# Antibody Fv design against a fungal DRBM domain

The target is a DRBM (double-stranded RNA-binding motif) domain-containing protein from Agaricomycetes, and the sequence used may be just one domain of it. The site lies mostly on helices, with adjoining strands and loops.

Target sequence: MSQPSGYKMELNNYLQIRFRSTASLSWVYERVGPDHALQWTAIAYINNIEYGRGTNSQKGAAAEIAAYQTLVALSTSTS

Starting Fv: VH: EVKLEESGAELVRPGASVTLSCAASGYTSTNYVVHWVKQPPVGGLEWIGTLFANIGKAAYNQNFKGRATLTADKSSSTAYMELRSLTSEDSAVYYCTRLRLFRDSSGNLNALFYWGQGTSVTVSS VL: DIQMTQSPSSLSASLGGKVTITCQSSQDIGSFLGWYQHKPGKGPRLLIHYTSRLQPDIPSRFSGSGSGRDYSFSISNLEPEDTATYYCLQFYNPHFTFGAGTKLELK

Structure prediction before any mutation:
Amino acid sequence: MSQPSGYKMELNNYLQIRFRSTASLSWVYERVGPDHALQWTAIAYINNIEYGRGTNSQKGAAAEIAAYQTLVALSTSTS
Amino acid sequence: EVKLEESGAELVRPGASVTLSCAASGYTSTNYVVHWVKQPPVGGLEWIGTLFANIGKAAYNQNFKGRATLTADKSSSTAYMELRSLTSEDSAVYYCTRLRLFRDSSGNLNALFYWGQGTSVTVSS
Amino acid sequence: DIQMTQSPSSLSASLGGKVTITCQSSQDIGSFLGWYQHKPGKGPRLLIHYTSRLQPDIPSRFSGSGSGRDYSFSISNLEPEDTATYYCLQFYNPHFTFGAGTKLELK
Repeated sequence: MSQPSGYKMELNNYLQIRFRSTASLSWVYERVGPDHALQWTAIAYINNIEYGRGTNSQKGAAAEIAAYQTLVALSTSTS
Repeated sequence: EVKLEESGAELVRPGASVTLSCAASGYTSTNYVVHWVKQPPVGGLEWIGTLFANIGKAAYNQNFKGRATLTADKSSSTAYMELRSLTSEDSAVYYCTRLRLFRDSSGNLNALFYWGQGTSVTVSS
Repeated sequence: DIQMTQSPSSLSASLGGKVTITCQSSQDIGSFLGWYQHKPGKGPRLLIHYTSRLQPDIPSRFSGSGSGRDYSFSISNLEPEDTATYYCLQFYNPHFTFGAGTKLELK
């Protein structure tokens, strides 16, 4: 029940506000594991560099984890 | 270099509220993430909540049942946590921490944590 | 929430020896795991981030390894200052969760 939520939306909002576009963001989804225990891995890329990834039995929850990690990285980066 | 300085110790009565602060120095970004964590006298750390100061979004641990409010003043690089309806179980040291995620030149993901020194809160009748 | 099962709950070891502590997460956390040291009256001292990477100024006698759901932390060449409680933490998702801790005592 305590699955992360709203982070994919907040990531899109952040990119739209900061860069007026979400074009830098791309997603890859993979199904992993044996058929009876399949999981989804979602990977978020900013300009083709991996910024986050999550694995969950639900595709949306995997994406939320990846989006959270990506948002943290974009919000805390230093040169 | 990032330094996090937390506000001073608090002694309060049950039912009161406190507001703790966490000021970052050497860190000028308006886009940052602050985590708040409780260290009770016995046991380990417990997550309270996370604030994305750049977008005004906060997430909270249900154990705090809406008793916590996270805010920030981006102009001063200071984050705040208000904790309401205090009981003796809230007596603890409270930490702010900031997580930096980045890719190094080899493409490997790194995570660095910067911790404040902690604020002691004592709730007694 | 992601549960972190840490073992053992306590250890007794000799100076100069080696100890190993484990944490198992209830799900894959993608190596988003750290290890910290806690001593009474002091704040947490993060030793290892992202499973195996030492924080700045942490001696190489501290080490970490693992992946997926299974993670290990070791201290070699134990010194008296290593008497402390050690915790794993996962930062894979926003709700940080922590192991229950391992109290290390040196005899």

All structures and reported effects are computed by structure prediction, not measured. Binder residues are prefixed HC (heavy chain) or LC (light chain), and unprefixed residues belong to the target. Numbering is sequential along each chain and follows no antibody scheme. Each mutant is built on and compared with the current lead, initially the starting Fv.

## 1. HC N54Y + LC P94G

HC N54, in CDR-H2, rests against Y14 and hydrogen-bonds to S75. LC P94, in CDR-L3, lies against P4, Y7 and Y68. The predicted result is a loss of binding relative to the current lead, which is retained.

The mutant cannot be placed reliably on the target. Tyrosine may be too large to keep the S75 bond, and glycine removes a rigid, nonpolar ring, but the two effects cannot be separated.

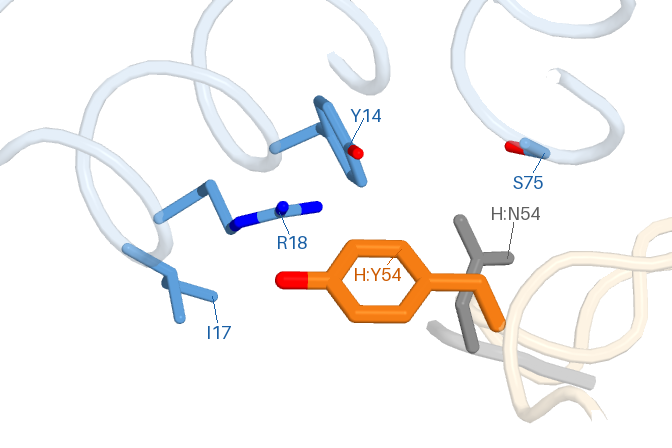
HC N54Y laid onto the earlier pose near Y14, I17, R18 and S75, with the old side chain gray, the new one orange and target residues blue. Each close-up shows one of several predicted models, with close polar atoms joined by dashes; the description keeps to bonds found in a majority of the models.

## 2. HC I55Q

HC I55, in CDR-H2, leans on E10. Predicted binding is greatly diminished by glutamine, and the edit is dropped.

No dependable pose emerges. Although glutamine could hydrogen-bond to a glutamate, the result suggests that this position needs a compact, nonpolar side chain.

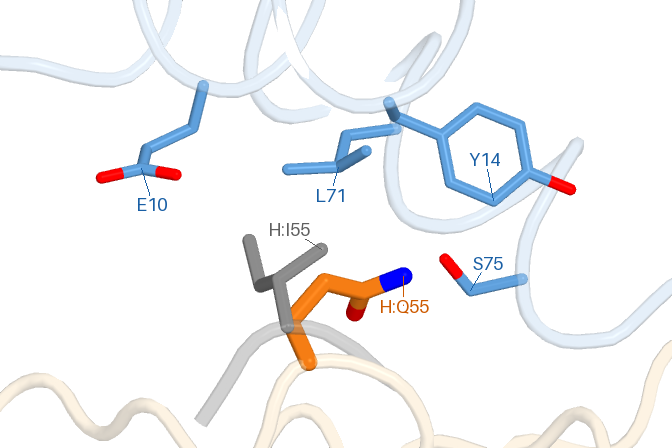
HC I55Q laid onto the earlier pose near E10, Y14, L71 and S75.

## 3. HC Y27F + HC K57F

HC Y27 grazes T76 and T78 from CDR-H1, while HC K57 lies against E10 from CDR-H2. If both become phenylalanine, binding is likely to be better, and this mutant becomes the current lead.

HC F27 makes no persistent contact. HC F57 keeps E10 and adds Y7, while HC I55 moves from E10 onto Y14 and L71. Better burial of nonpolar surface around CDR-H2 is a plausible cause, though neither edit is tested alone.

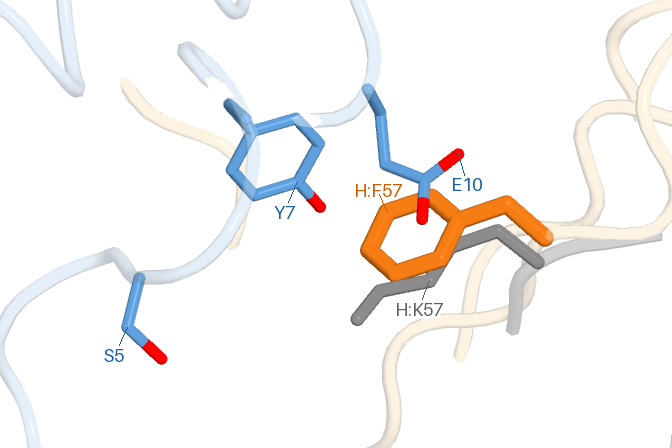
HC K57F with S5, Y7 and E10.

## 4. HC I55L + LC F96P

HC I55 now sits on Y14 and L71, and LC F96, in CDR-L3, only brushes Y68. As far as predicted binding goes, the pair is strongly detrimental and is discarded.

Both new residues keep the same partners, but the bond from HC N54 to S75 disappears. Leucine's different branching could disturb its neighbor, or proline could distort CDR-L3.

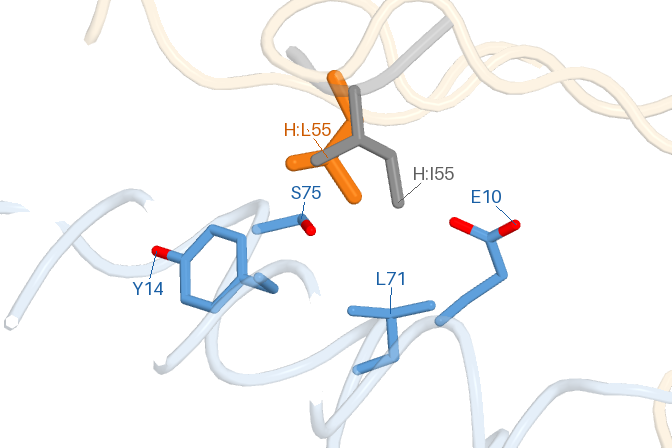
HC I55L with E10, Y14, L71 and S75.

## 5. HC N31D + HC L99V

HC N31, in CDR-H1, contacts T76, and HC L99, in CDR-H3, contacts V72. Against the current lead, this mutant likely loses on binding by a wide margin and is not kept.

Its pose is too uncertain to interpret. One edit adds a negative charge and the other shortens a hydrophobic side chain, and this mutant alone cannot show which matters.

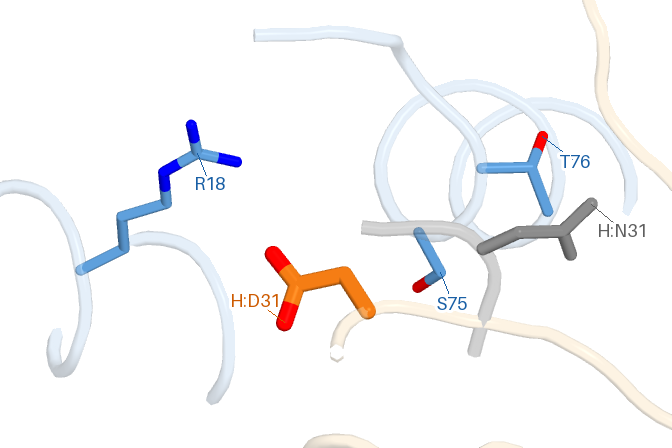
HC N31D laid onto the earlier pose near R18, S75 and T76.

## 6. LC F91N

LC F91, in CDR-L3, makes marginal contact with Y68. The computed result for asparagine is a large loss of binding, so the current lead stands.

LC N91 has no stable target partner, while HC V33 gains contact with V72 and HC N54 packs against S75. These changes do not explain the loss. The phenyl ring may instead support the binder's own loops.

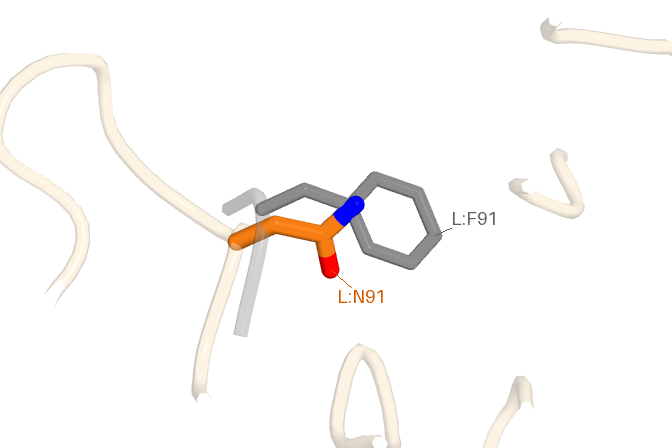
LC F91N, with no target residue close enough to be drawn.

## 7. HC Y32N + HC L101N

HC Y32, in CDR-H1, forms a backbone-to-backbone hydrogen bond with S75. HC L101, in CDR-H3, covers Q69, V72 and A73, and its backbone bonds to T76. Modelled binding is diminished by the pair, which is set aside.

HC N32 preserves the backbone bond. HC N101 retains A73 and bonds more extensively to T76, but leaves Q69 and V72. The added polar bonds may not repay the lost packing, although removing the HC Y32 ring could also contribute.

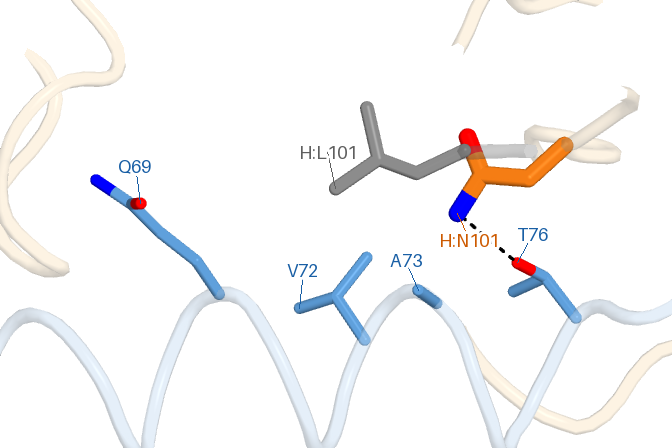
HC L101N with Q69, V72, A73 and T76.

## 8. HC F52L + HC R100S

HC F52, in CDR-H2, nestles among Y7, Y68, L71 and V72. HC R100, in CDR-H3, rests on T76. If both edits are made, binding is likely to be far poorer, and neither is adopted.

The prediction settles on no convincing pose. Leucine may underfill the hydrophobic patch that the ring occupies, but the loss of the arginine could matter too.

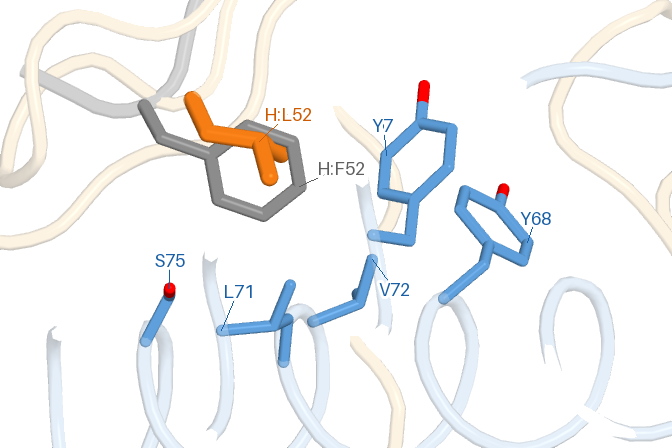
HC F52L with Y7, Y68, L71, V72 and S75.

## 9. HC N110P + LC F91N

HC N110, in CDR-H3, has no lasting target contact, and LC F91 just reaches Y68. For predicted binding, the combination is beneficial, and it becomes the current lead.

HC P110 packs against V72, while LC N91 has no consistent partner. HC T30 gains hydrogen bonds to S77, including one between backbones, and HC L101 reaches T78. In exchange, HC L101 leaves V72, HC V33 leaves T76, and HC R103 loses its bond to the E50 backbone.

Because LC F91N alone is strongly unfavorable in mutant 6, the proline appears to make the difference, perhaps by stiffening CDR-H3 and covering V72. Whether the asparagine helps alongside it is unknown.

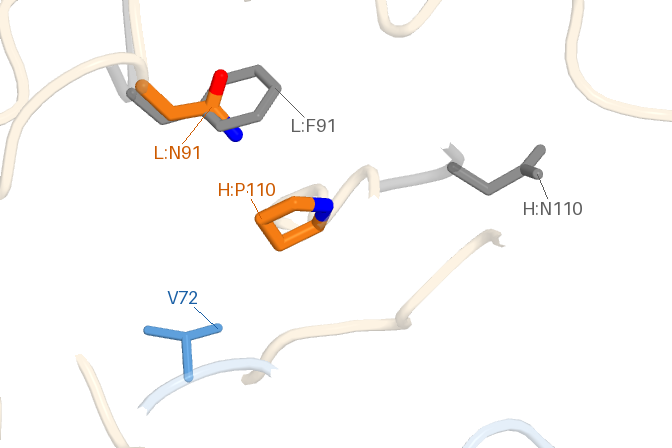
HC N110P + LC F91N with V72, the old binder laid onto the new pose.

## 10. HC S29D

HC S29, in CDR-H1, lightly touches S77 and T78. Against the current lead, aspartate likely loses on binding and is not carried forward.

HC D29 holds no regular contact with the target. A carboxylate is costly to desolvate and may be a poor match for this uncharged tail, though such faint contacts offer little evidence.

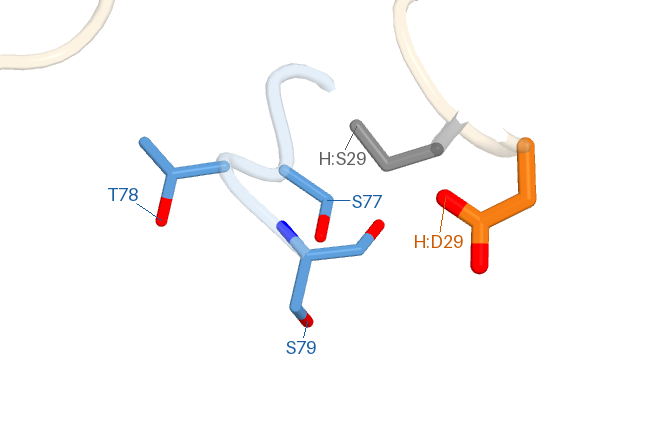
HC S29D with S77, T78 and S79.

## 11. HC N31D

In the current lead, HC N31 skims S75 and T76. The predicted result of aspartate is a large loss of binding, and asparagine stays.

HC D31 skims S75 and S77, and the backbone bond between HC T30 and S77 is lost. Since the two side chains are similar in size, the charge probably unsettles CDR-H1 against the end of the target helix. This edit could also account for mutant 5.

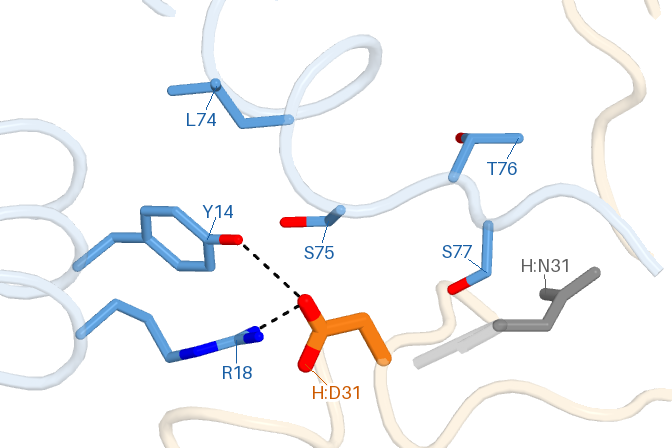
HC N31D with Y14, R18, L74, S75, T76 and S77.

## 12. HC N31D + LC P94E

HC N31 lies at the fringe of S75 and T76, and LC P94 sits against Y7 and Y68. Predicted binding is sharply diminished by the pair, leaving the current lead unchanged.

The pose shifts, neither acidic residue keeps a target contact, and HC T30 loses its bonds to S77. Glutamate seems ill suited to an aromatic surface, but HC N31D is damaging enough alone to obscure its effect.

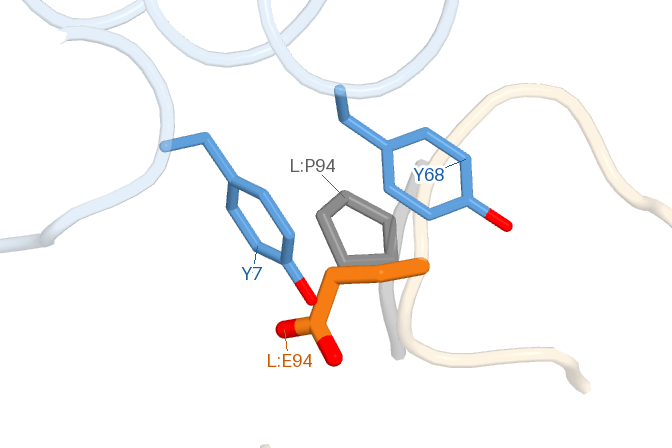
LC P94E with Y7 and Y68.

## 13. HC I55L

HC I55 contacts Y14 and L71. If leucine alone is introduced, binding is likely to be much poorer, so isoleucine is retained.

Leucine reaches the same residues, while LC F96 settles on Y68 and HC L101 leaves T78. The contacts do not account for so large a loss. Taken with the glutamine result, it suggests that isoleucine's β-branched shape matters as well as its hydrophobicity.

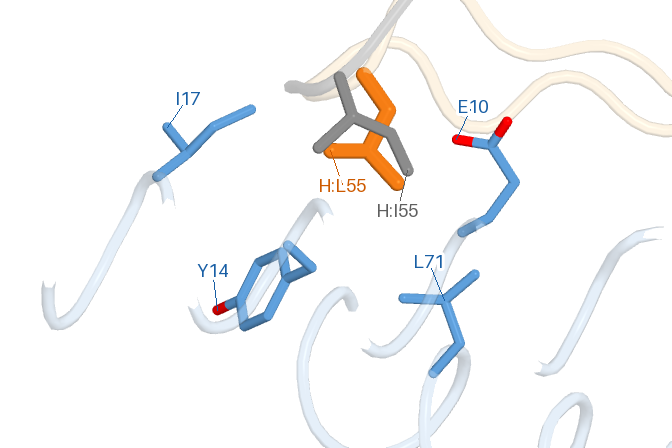
HC I55L with E10, Y14, I17 and L71.

## 14. HC L99V

HC L99 packs against V72. As far as predicted binding goes, valine is beneficial, and this mutant becomes the current lead.

HC V99 touches both V72 and T76, although HC T30 gives up a hydrogen bond to S77. The shorter, branched side chain may fit the helix surface more closely. This points further to HC N31D as the liability in mutant 5, although the backgrounds differ.

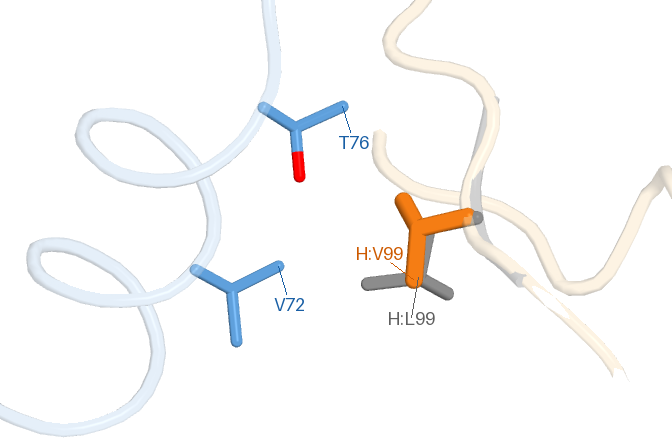
HC L99V with V72 and T76.

## 15. HC I55L + LC P94E

HC I55 now spans Y14, I17 and L71, while LC P94 remains on Y7 and Y68. Against the current lead, the mutant likely loses heavily on binding and is discarded.

The binder shifts, both new residues lose steady contact, and HC Y32 no longer packs against S75. Hydrophobic contacts from both chains are thus disrupted, but HC I55L could explain the outcome without the glutamate.

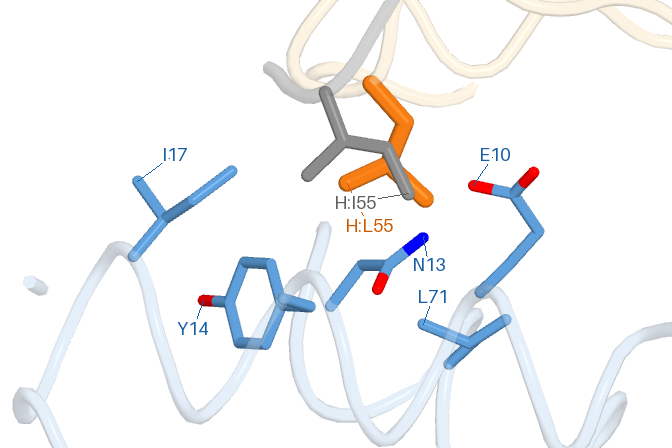
HC I55L with E10, N13, Y14, I17 and L71.

## 16. HC V99A

HC V99 lies across V72 and T76. The computed result for alanine is a large loss of binding, and valine is kept.

HC A99 leaves V72 and scarcely reaches T76. HC Y32 and HC N54 lose their hydrogen bonds to S75, and HC Y32 its packing there. New contacts from HC N31 to S75 and from HC N108 to the E50 backbone apparently do not compensate. Alanine probably underfills a space that valine fits better than leucine.

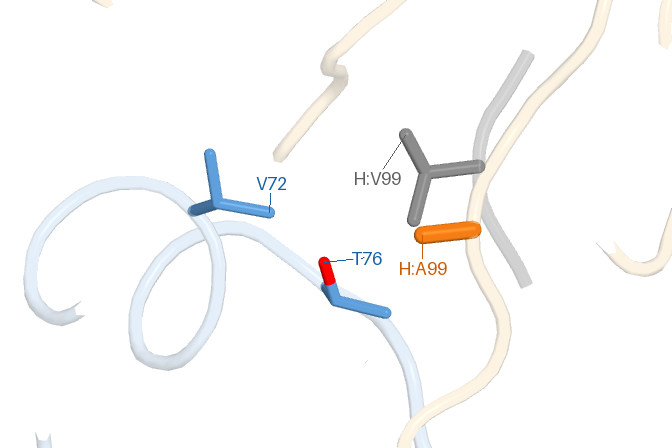
HC V99A with V72 and T76.

## Final design and target preferences

The best design is mutant 14, which carries HC Y27F + HC K57F + HC L99V + HC N110P + LC F91N. It is predicted to bind far better than the starting Fv, and its interface is modelled with confidence.

Final Fv: VH: EVKLEESGAELVRPGASVTLSCAASGFTSTNYVVHWVKQPPVGGLEWIGTLFANIGFAAYNQNFKGRATLTADKSSSTAYMELRSLTSEDSAVYYCTRVRLFRDSSGNLPALFYWGQGTSVTVSS VL: DIQMTQSPSSLSASLGGKVTITCQSSQDIGSFLGWYQHKPGKGPRLLIHYTSRLQPDIPSRFSGSGSGRDYSFSISNLEPEDTATYYCLQNYNPHFTFGAGTKLELK

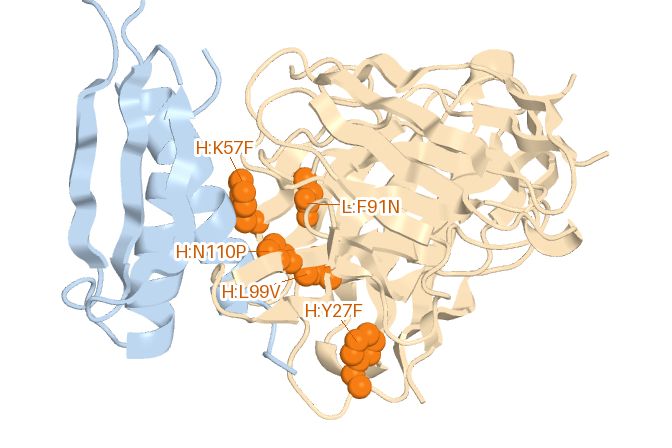
The final complex, with the target pale blue, the binder pale orange and side chains that differ from the start as orange spheres.

The predictions favor closely fitted nonpolar side chains over the target's helices. In CDR-H2, HC F52 covers Y7, Y68, L71 and V72, HC I55 covers Y14, I17 and L71, and HC F57 covers Y7 and E10. In CDR-H3, HC V99, HC L101 and HC P110 together cover V72, A73 and T76. LC P94 adds packing on Y7 and Y68, LC Y92 on I65 and LC F32 on Q69. The evidence is most direct for isoleucine at HC 55 and valine at HC 99, as the other positions are changed only in combination or not at all.

Hydrogen bonds border this core, many of them through the backbone. HC T30 bonds to S77, HC Y32 and HC N54 to S75, LC N91 and LC Y92 to Q69, and LC Y92 also to T55.

The predictions disfavor aspartate at HC 29 or HC 31, leucine or glutamine at HC 55, alanine at HC 99, and LC F91N without HC N110P. With less certainty, they also argue against a bulky residue at HC 54, a smaller one at HC 52, a polar one at HC 101, and replacing LC P94 with glycine or glutamate.